# Fitting a nanobody to the helices of organic hydroperoxide resistance protein

This site on organic hydroperoxide resistance protein mixes hydrophobic and charged side chains on a mostly helical surface. A binder has to cover leucines, valines and alanines without stranding the neighbouring lysines and acidic residues away from water or a polar partner.

The target sequence is: MTIDVVYTTQSTATGGGRDGHVRSDDGRIDLDTRPPKELGGSGEGTNPEQLFSAGYAGCFLSALRLVAGKAKVKLDDATDVTVQIGIGKDSSDGGFGLTATIVGYLPGLDQSVASDLVEAAHEVCPYSKATRGNIDVDVSVKV

The starting nanobody is: DVQLVESGGGLVQPGGSLRLSCAASESISGIIFLAWYRQGPGEQRELVAVIVGPHVKIYADSVKGRFTISRDNAKNMVYLLMSNLRPEDTAVYYCNRDDKEPWGQGTQVTVSS

The two are predicted to dock like this:
């Protein structure tokens, strides 16, 4: 697979990483990082899992709208995508890894149509392509 | 632009089967959306089936369960296997990637006793 790059951006982390700061070059991301309370931190900042979930949700919804348009299916304005990211111990190598669950909310559609669209979105979404074959991504839909 | 050439149409009886072929002038392995459309006499062109990537297939209600879209990236081909054909399936069938110009000549399917 070869990518013809049309857009590049970057972000810089400083301090402790998970207890520090992250900033994109254009300043549109400019956030303190703090470990969540569940992992012994203050919880008064963002974390890498939140940032991954936000990017993935936005990317996935964009892919969903694209595939719906190609299939001539109109999506209700209330359509949304939720991406849940877990982090934990990987029993296969003793390190840490991620889990992902994606739920598409496609009100007003037949269940089978909505499911086909979400599967198609998962096929074309760049974040889904990046994770495929590496982590388990559980994808479901509600109408 | 990729040129798509349709073939495989013909005259069949109700209940019959046909396989339509769409030959691409360039590699289709990088094309995410490939679709079949049809246009009956005096009608507007309508979507029949779309294949998204290698696996996901979406069909118009009128053909679901009877038609199967597929792609063969190694041969640069898209197929439409039509089963249990009905007179209302009579149309010129077109292969396209984005529901936009250029369109091929299409291939005529006529279902008649």
């Amino acid at each position: 697979m070869t990518i013809d790059v049309v857009y590049t951006t970057q972000s810089t982390a400083t301090g402790g990483g998970r207890d520090g700061h992250v900033r994109s070059d254009d300043g549109r991301i400019d956030l303190d990082t703090r470990p969540p309370k569940e992992l012994g931190g203050s919880g008064e900042g963002t974390n890498p899992e939140q940032l991954f979930s936000a990017g993935y949700a936005g990317c996935f919804l964009s892919a969903l709208r694209l595939v719906a348009g190609k299939a001539k299916v109109k999506l209700d304005d209330a359509t949304d995508v939720t991406v849940q990211i877990g982090i934990g111990k990987d029993s296969s190598d003793g390190g840490f890894g991620l889990t992902a669950t994606i739920v598409g909310y496609l009100p007003g559609l037949d269940q089978s149509v909505a499911s086909d669209l979400v599967e198609a979105a998962h096929e074309v979404c760049p974040y889904s392509k990046a994770t495929r074959g590496n982590i388990d991504v559980d994808v479901s839909v509600k109408v | 632009d990729v040129q798509l050439v349709e073939s495989g149409g013909g005259l069949v009886q109700p209940g019959g089967s046909l396989r339509l072929s769409c030959a691409a002038s360039e590699s289709i392995s990088g094309i995410i959306f490939l679709a079949w459309y049809r246009q009956g006499p005096g009608e507007q062109r309508e979507l029949v089936a779309v294949i998204v990537g290698p696996h996901v297939k979406i069909y118009a209600d009128s053909v679901k369960g009877r038609f199967t879209i597929s792609r063969d990236n190694a041969k640069n081909m898209v197929y439409l296997l039509m089963s249990n054909l009905r007179p209302e399936d009579t149309a010129v069938y077109y292969c396209n990637r984005d529901d936009k110009e250029p369109w091929g000549q299409g291939t005529q399917v006529t279902v008649s006793s």

Residues are numbered sequentially along each chain, not by an antibody scheme. All structures and outcomes here are computed, and none has been tested experimentally.

At the start, the binder's CDR1 lays Phe33 against target Leu66, Val67 and Lys70, and Ile32 against Val124. In CDR2, Val52, Pro54 and Val56 cover target Glu119, Ala120 and Glu123, while Ile58 meets Ala71. Framework Leu47 rests on target Ala71 and Lys72, and CDR3 residues Asp98 and Asp99 form salt bridges with Lys70 and Lys72, respectively. Each round mutates the running best.

## Round 1: Val56→His + Arg97→Trp

The outcome of Val56→His + Arg97→Trp is a predicted loss of binding, with no reliable pose. Val56 packs against target Glu119 and Ala120, where histidine may be too bulky. Arg97 has no stable target contact, but tryptophan could reshape CDR3. Either may be responsible, and the starting design remains the running best.

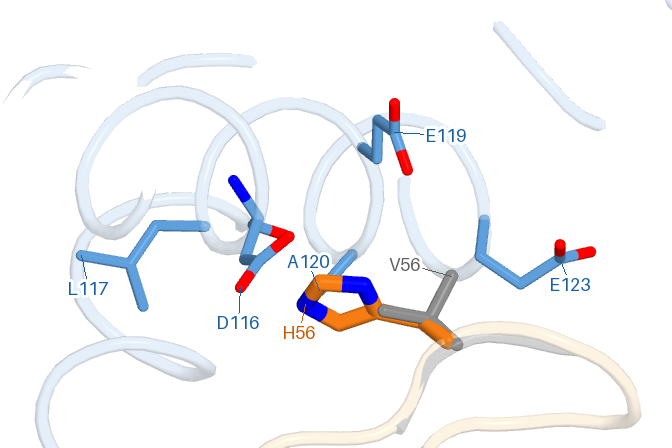
Val56→His is overlaid on the earlier pose near target Glu119 and Ala120, with the old side chain gray, the new one orange and target residues blue. In every panel, a dashed line is a polar contact in that particular model; a bond that most other predictions lack is treated as absent in the text.

## Round 2: His55→Lys + Asp98→Thr

With His55→Lys + Asp98→Thr, the binder is predicted to bind more strongly. Thr98 trades the salt bridge to target Lys70 for a hydrogen bond plus packing, plausibly suiting both the lysine's charged tip and its hydrocarbon stem. Lys55, like the histidine, only grazes target Glu123. Neither mutation is tested alone, and both enter the running best.

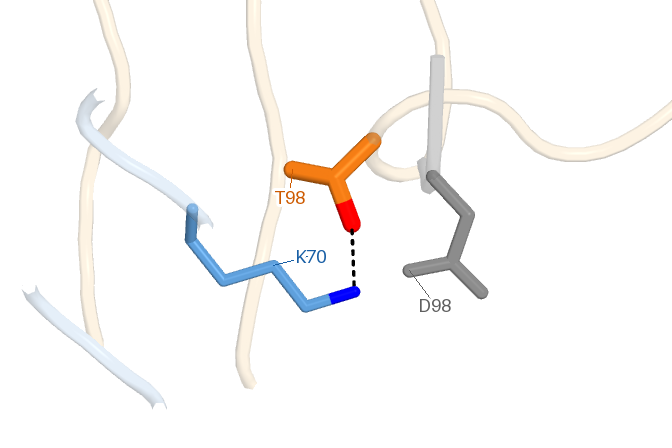
Asp98→Thr is shown beside target Lys70.

## Round 3: Phe33→Leu + Ile58→Arg

Our model suggests that Phe33→Leu + Ile58→Arg severely hinders recognition, leaving no dependable pose. In the running best, Phe33 spans target Leu66, Val67, Lys70 and Val124, a patch that leucine may cover poorly. Arginine also brings a charge where Ile58 meets nonpolar target Ala71. The pair is discarded.

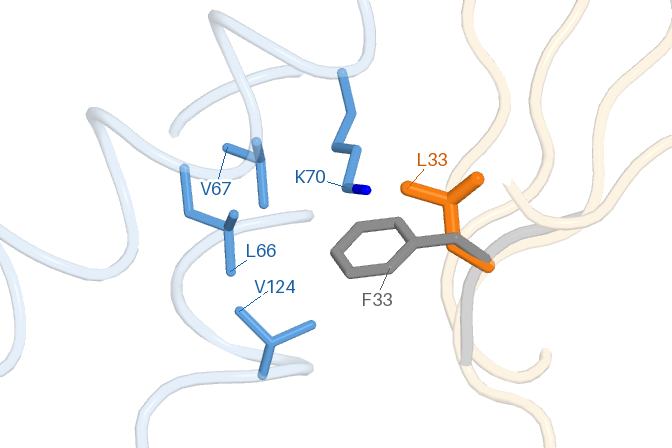
Phe33→Leu is overlaid on the earlier pose among target Leu66, Val67, Lys70 and Val124.

## Round 4: Phe33→Asp + Pro54→His

The outcome of Phe33→Asp + Pro54→His is a large predicted loss of binding, and the complex cannot be placed with confidence. Aspartate replaces the ring with a charge that would be costly to bury against target leucine and valines. Pro54 only brushes target Glu123, so position 33 is the likelier cause. Neither mutation is kept.

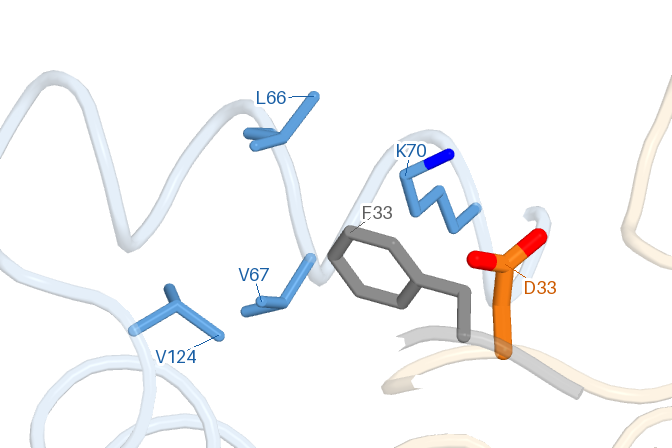
Phe33→Asp is shown with target Leu66, Val67, Lys70 and Val124.

## Round 5: Pro54→Val + Ile58→Phe

Given Pro54→Val + Ile58→Phe, the binder is expected to bind about as strongly as the running best. Phe58 keeps target Ala71 and reaches on to Asp116, Leu117 and Ala120. However, Val54 gives up the faint contact with target Glu123, and Phe33 loses Val124. Gains and losses may cancel, and the running best stands.

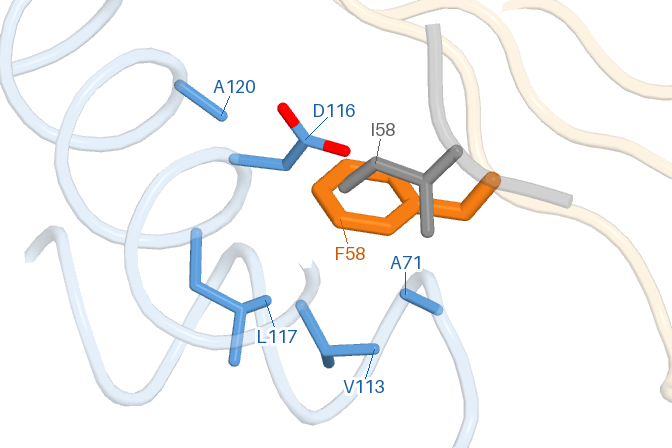
Ile58→Phe is shown near target Ala71, Asp116, Leu117 and Ala120.

## Round 6: Phe33→Trp + Asp99→Glu

Our model suggests that Phe33→Trp + Asp99→Glu greatly weakens recognition, with no trustworthy pose. Tryptophan is aromatic but may be too large for the patch around target Leu66 and Val67. Glutamate preserves the charge that pairs Asp99 with target Lys72, making it the milder change. The pair is dropped.

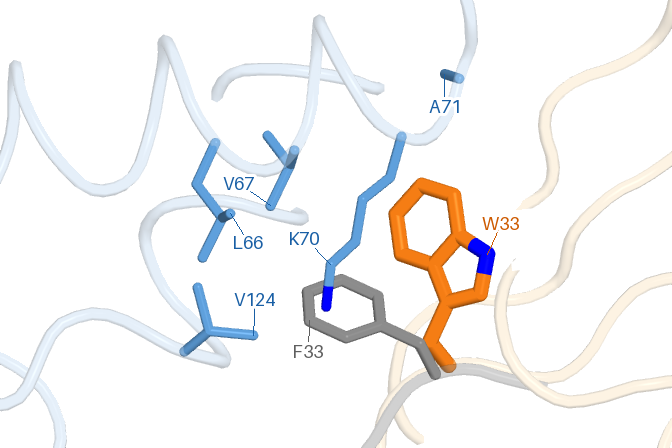
Phe33→Trp is shown with target Leu66, Val67, Lys70, Ala71 and Val124.

## Round 7: Val56→Ala + Thr98→Pro

The outcome of Val56→Ala + Thr98→Pro is no real change in predicted binding. Ala56 keeps target Ala120 and exchanges Glu119 for Glu123, while Pro98 packs on Lys70 without the hydrogen bond.

Elsewhere, binder Pro54 settles against target Glu123, and binder Lys64 gains a hydrogen bond to Ser112 and a salt bridge to Asp116. Binder Phe33, Leu47 and Val50 lose target Val124, Lys72 and Ala71, respectively. The nanobody seems to shift without net benefit, so the running best is unchanged.

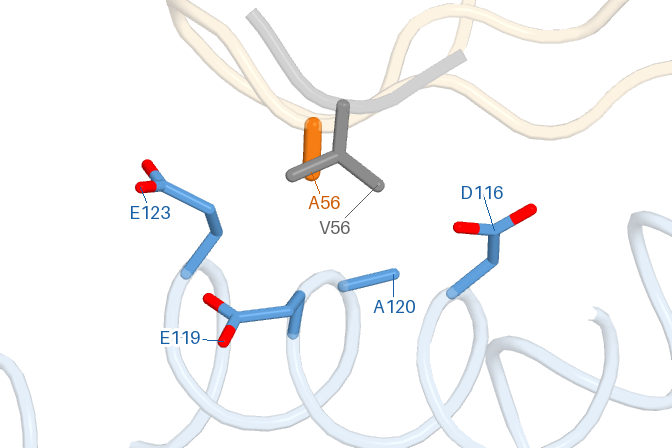
Val56→Ala is shown near target Glu119, Ala120 and Glu123.

## Round 8: Phe33→Leu + Val56→Ile

With Phe33→Leu + Val56→Ile, the binder is predicted to bind far less strongly, and no convincing pose emerges. Leu33 accompanies a large loss for the second time, which suggests that the ring matters. Still, isoleucine's extra carbon could crowd target Glu119 and Ala120. Both mutations are set aside.

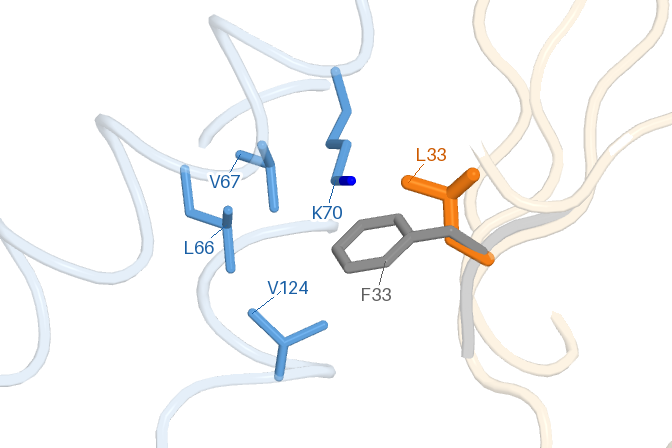
Phe33→Leu is overlaid on the earlier pose beside target Leu66, Val67, Lys70 and Val124.

## Round 9: Val56→Ile + Ile58→Val

Our model suggests that Val56→Ile + Ile58→Val sharply hinders recognition, yielding no reliable pose even with Phe33 intact. Position 56 may have little room against target Ala120: alanine is tolerated, whereas histidine and isoleucine appear only in losing variants. Val58 may also fall short of target Ala71. The running best stays.

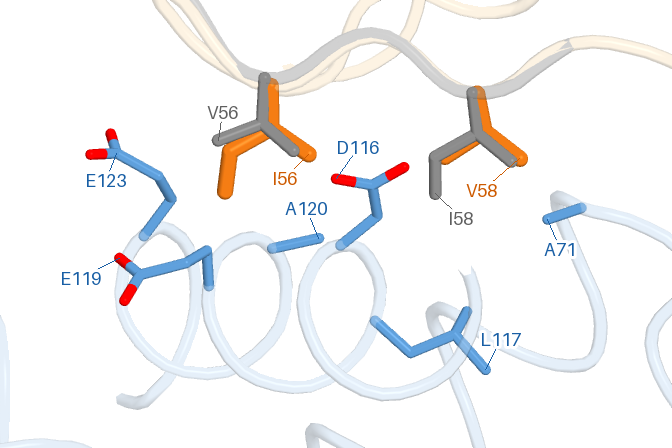
Val56→Ile + Ile58→Val is overlaid on the earlier pose near target Ala71, Glu119 and Ala120.

## Round 10: Val50→Asp + Val52→Trp

The outcome of Val50→Asp + Val52→Trp is a large predicted loss of binding, without a credible pose. These CDR2 valines sit on target Ala71 and Ala120, respectively. An alanine's methyl group offers nothing to a buried charge and lets the helix approach closely, so aspartate and bulky tryptophan are both plausible causes. Neither is carried forward.

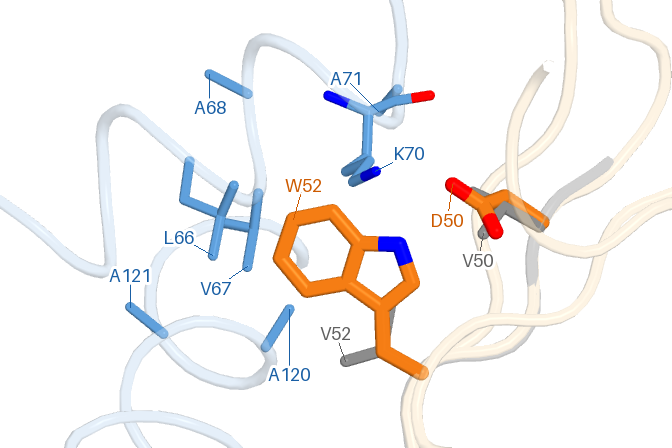
Val50→Asp + Val52→Trp is overlaid on the earlier pose near target Val67, Ala71 and Ala120.

## Round 11: Pro54→Ser + Lys57→Arg

If edited by Pro54→Ser + Lys57→Arg, the binder is expected to bind about as strongly. Ser54 skims target Glu123 and Arg57 skims Asp116, much as their predecessors do, although Phe33 loses target Val124. Both positions seem peripheral, and the running best is retained.

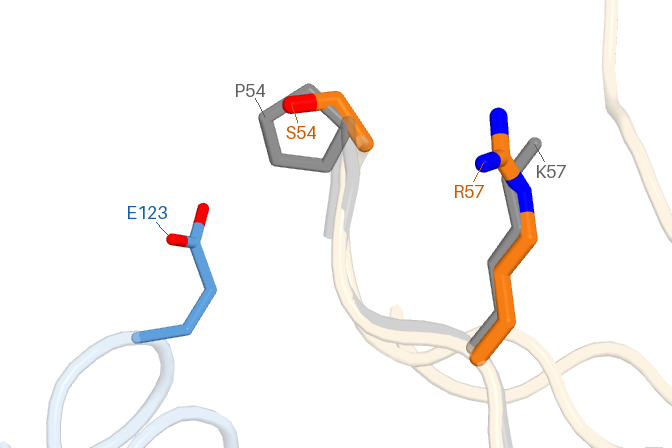
Pro54→Ser + Lys57→Arg is shown with target Glu123.

## Round 12: Val50→Ile + Ile58→Met

Our model suggests that Val50→Ile + Ile58→Met enhances recognition. Position 50 shifts its packing from target Ala71 to Lys70, while Met58 keeps Ala71 and extends to Asp116 and Leu117. Phe58 has similar reach without a net gain, so methionine's flexibility, the larger Ile50, or both may make the difference. This becomes the running best.

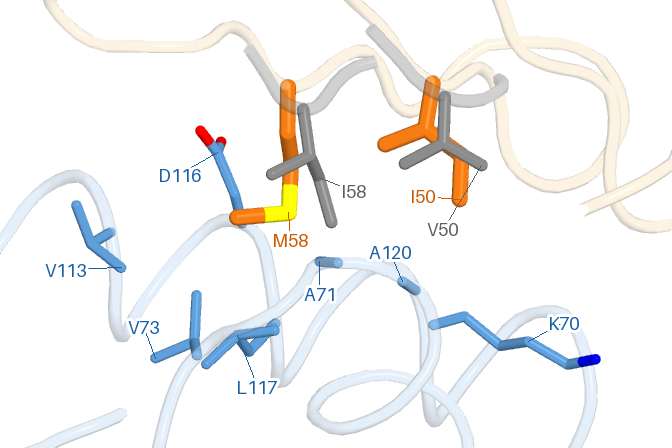
Val50→Ile + Ile58→Met is shown near target Lys70, Ala71, Asp116 and Leu117.

## Round 13: Pro54→Thr + Asp99→Glu

The outcome of Pro54→Thr + Asp99→Glu is a predicted gain in binding. Glu99 maintains the salt bridge to target Lys72, while Thr54 loses proline's slight touch on Glu123 and has no lasting contact. These contacts do not explain the gain, though glutamate's reach or a freer CDR2 backbone might. Both mutations join the running best, and Glu99's presence here points to Trp33 as the likelier problem in round 6.

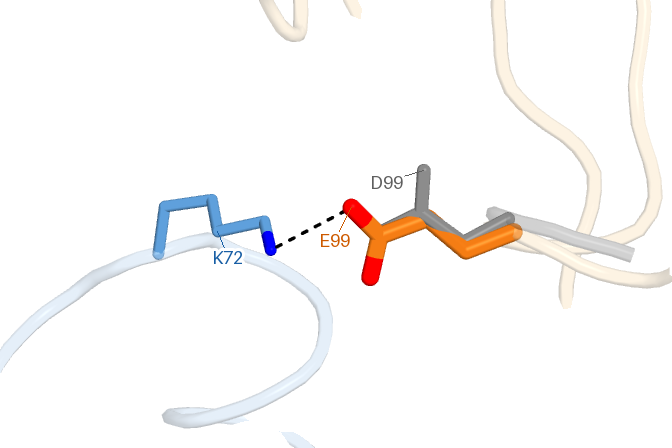
Asp99→Glu is shown beside target Lys72.

## Round 14: Gly30→Ser + Gly53→Lys

With Gly30→Ser + Gly53→Lys, the binder is predicted to bind about as strongly. Position 30 stays clear of the target. Where glycine merely grazes target Glu123, Lys53 packs against it and hydrogen-bonds to its backbone, and binder Lys55 gains packing there too. But Lys53 nears the like charge of target Arg132, and binder Ile32 loses Val124, perhaps offsetting the benefit. The pair is not kept.

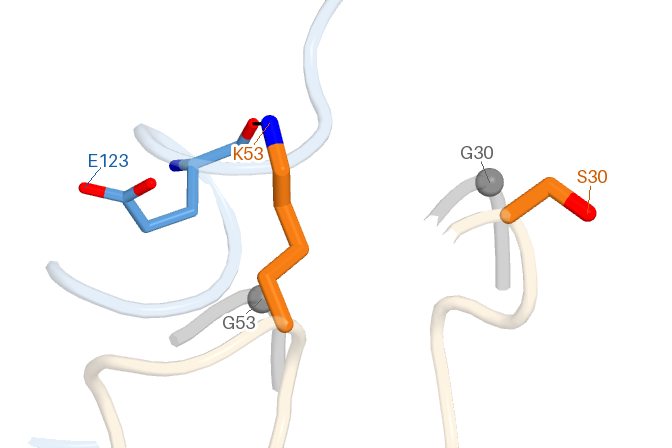
Gly30→Ser + Gly53→Lys is shown with target Glu123.

## Round 15: Ser29→Ala + Gly30→Ser

Our model suggests that Ser29→Ala + Gly30→Ser leaves recognition essentially unaffected. Neither CDR1 position makes steady contact with the target before or after, which fits the neutral result. The running best stands.

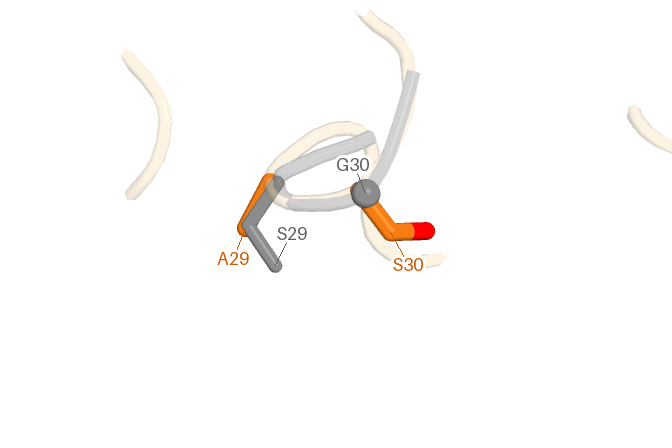
Ser29→Ala + Gly30→Ser is shown with no target residue close enough to draw.

## What this target wants from a binder

The best design comes from round 13 and carries Val50→Ile + Pro54→Thr + His55→Lys + Ile58→Met + Asp98→Thr + Asp99→Glu. It is predicted to bind far better than the start, with moderate confidence in its modelled interface.

Its sequence is: DVQLVESGGGLVQPGGSLRLSCAASESISGIIFLAWYRQGPGEQRELVAIIVGTKVKMYADSVKGRFTISRDNAKNMVYLLMSNLRPEDTAVYYCNRTEKEPWGQGTQVTVSS

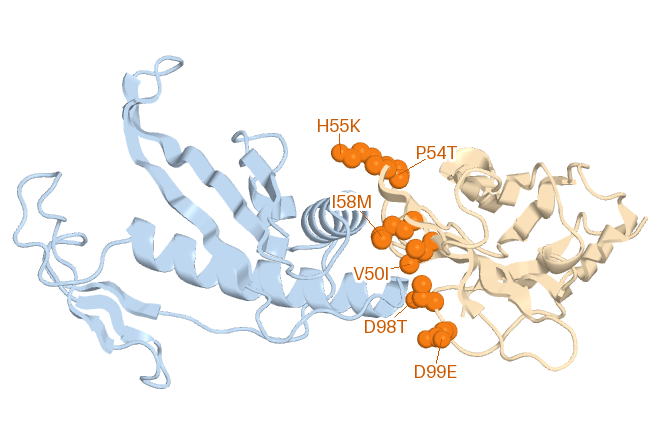
The final complex shows the target in pale blue, the binder in pale orange and side chains that differ from the start as orange spheres.

The predictions favor a hydrophobic centre built around binder Phe33, lying on target Leu66, Val67, Lys70 and Val124, with Ile32 and Leu47 in support. In CDR2, they favor compact nonpolar side chains at 52 and 56 against target Ala120, isoleucine at 50 against Lys70 and Ala71, and a long, flexible methionine at 58 reaching Leu117.

Around this centre, the favored design offers polar partners: binder Thr98 hydrogen-bonds to and packs on target Lys70, Glu99 pairs with Lys72, and Lys55 forms a salt bridge with Glu123 in the final model. Binder positions 29, 30, 54 and 57 appear more tolerant.

The predictions argue against replacing Phe33, adding bulk at 52 or 56, shortening 58, or placing charge at 50 or 58. Because every mutation comes paired with another, each warning remains an inference.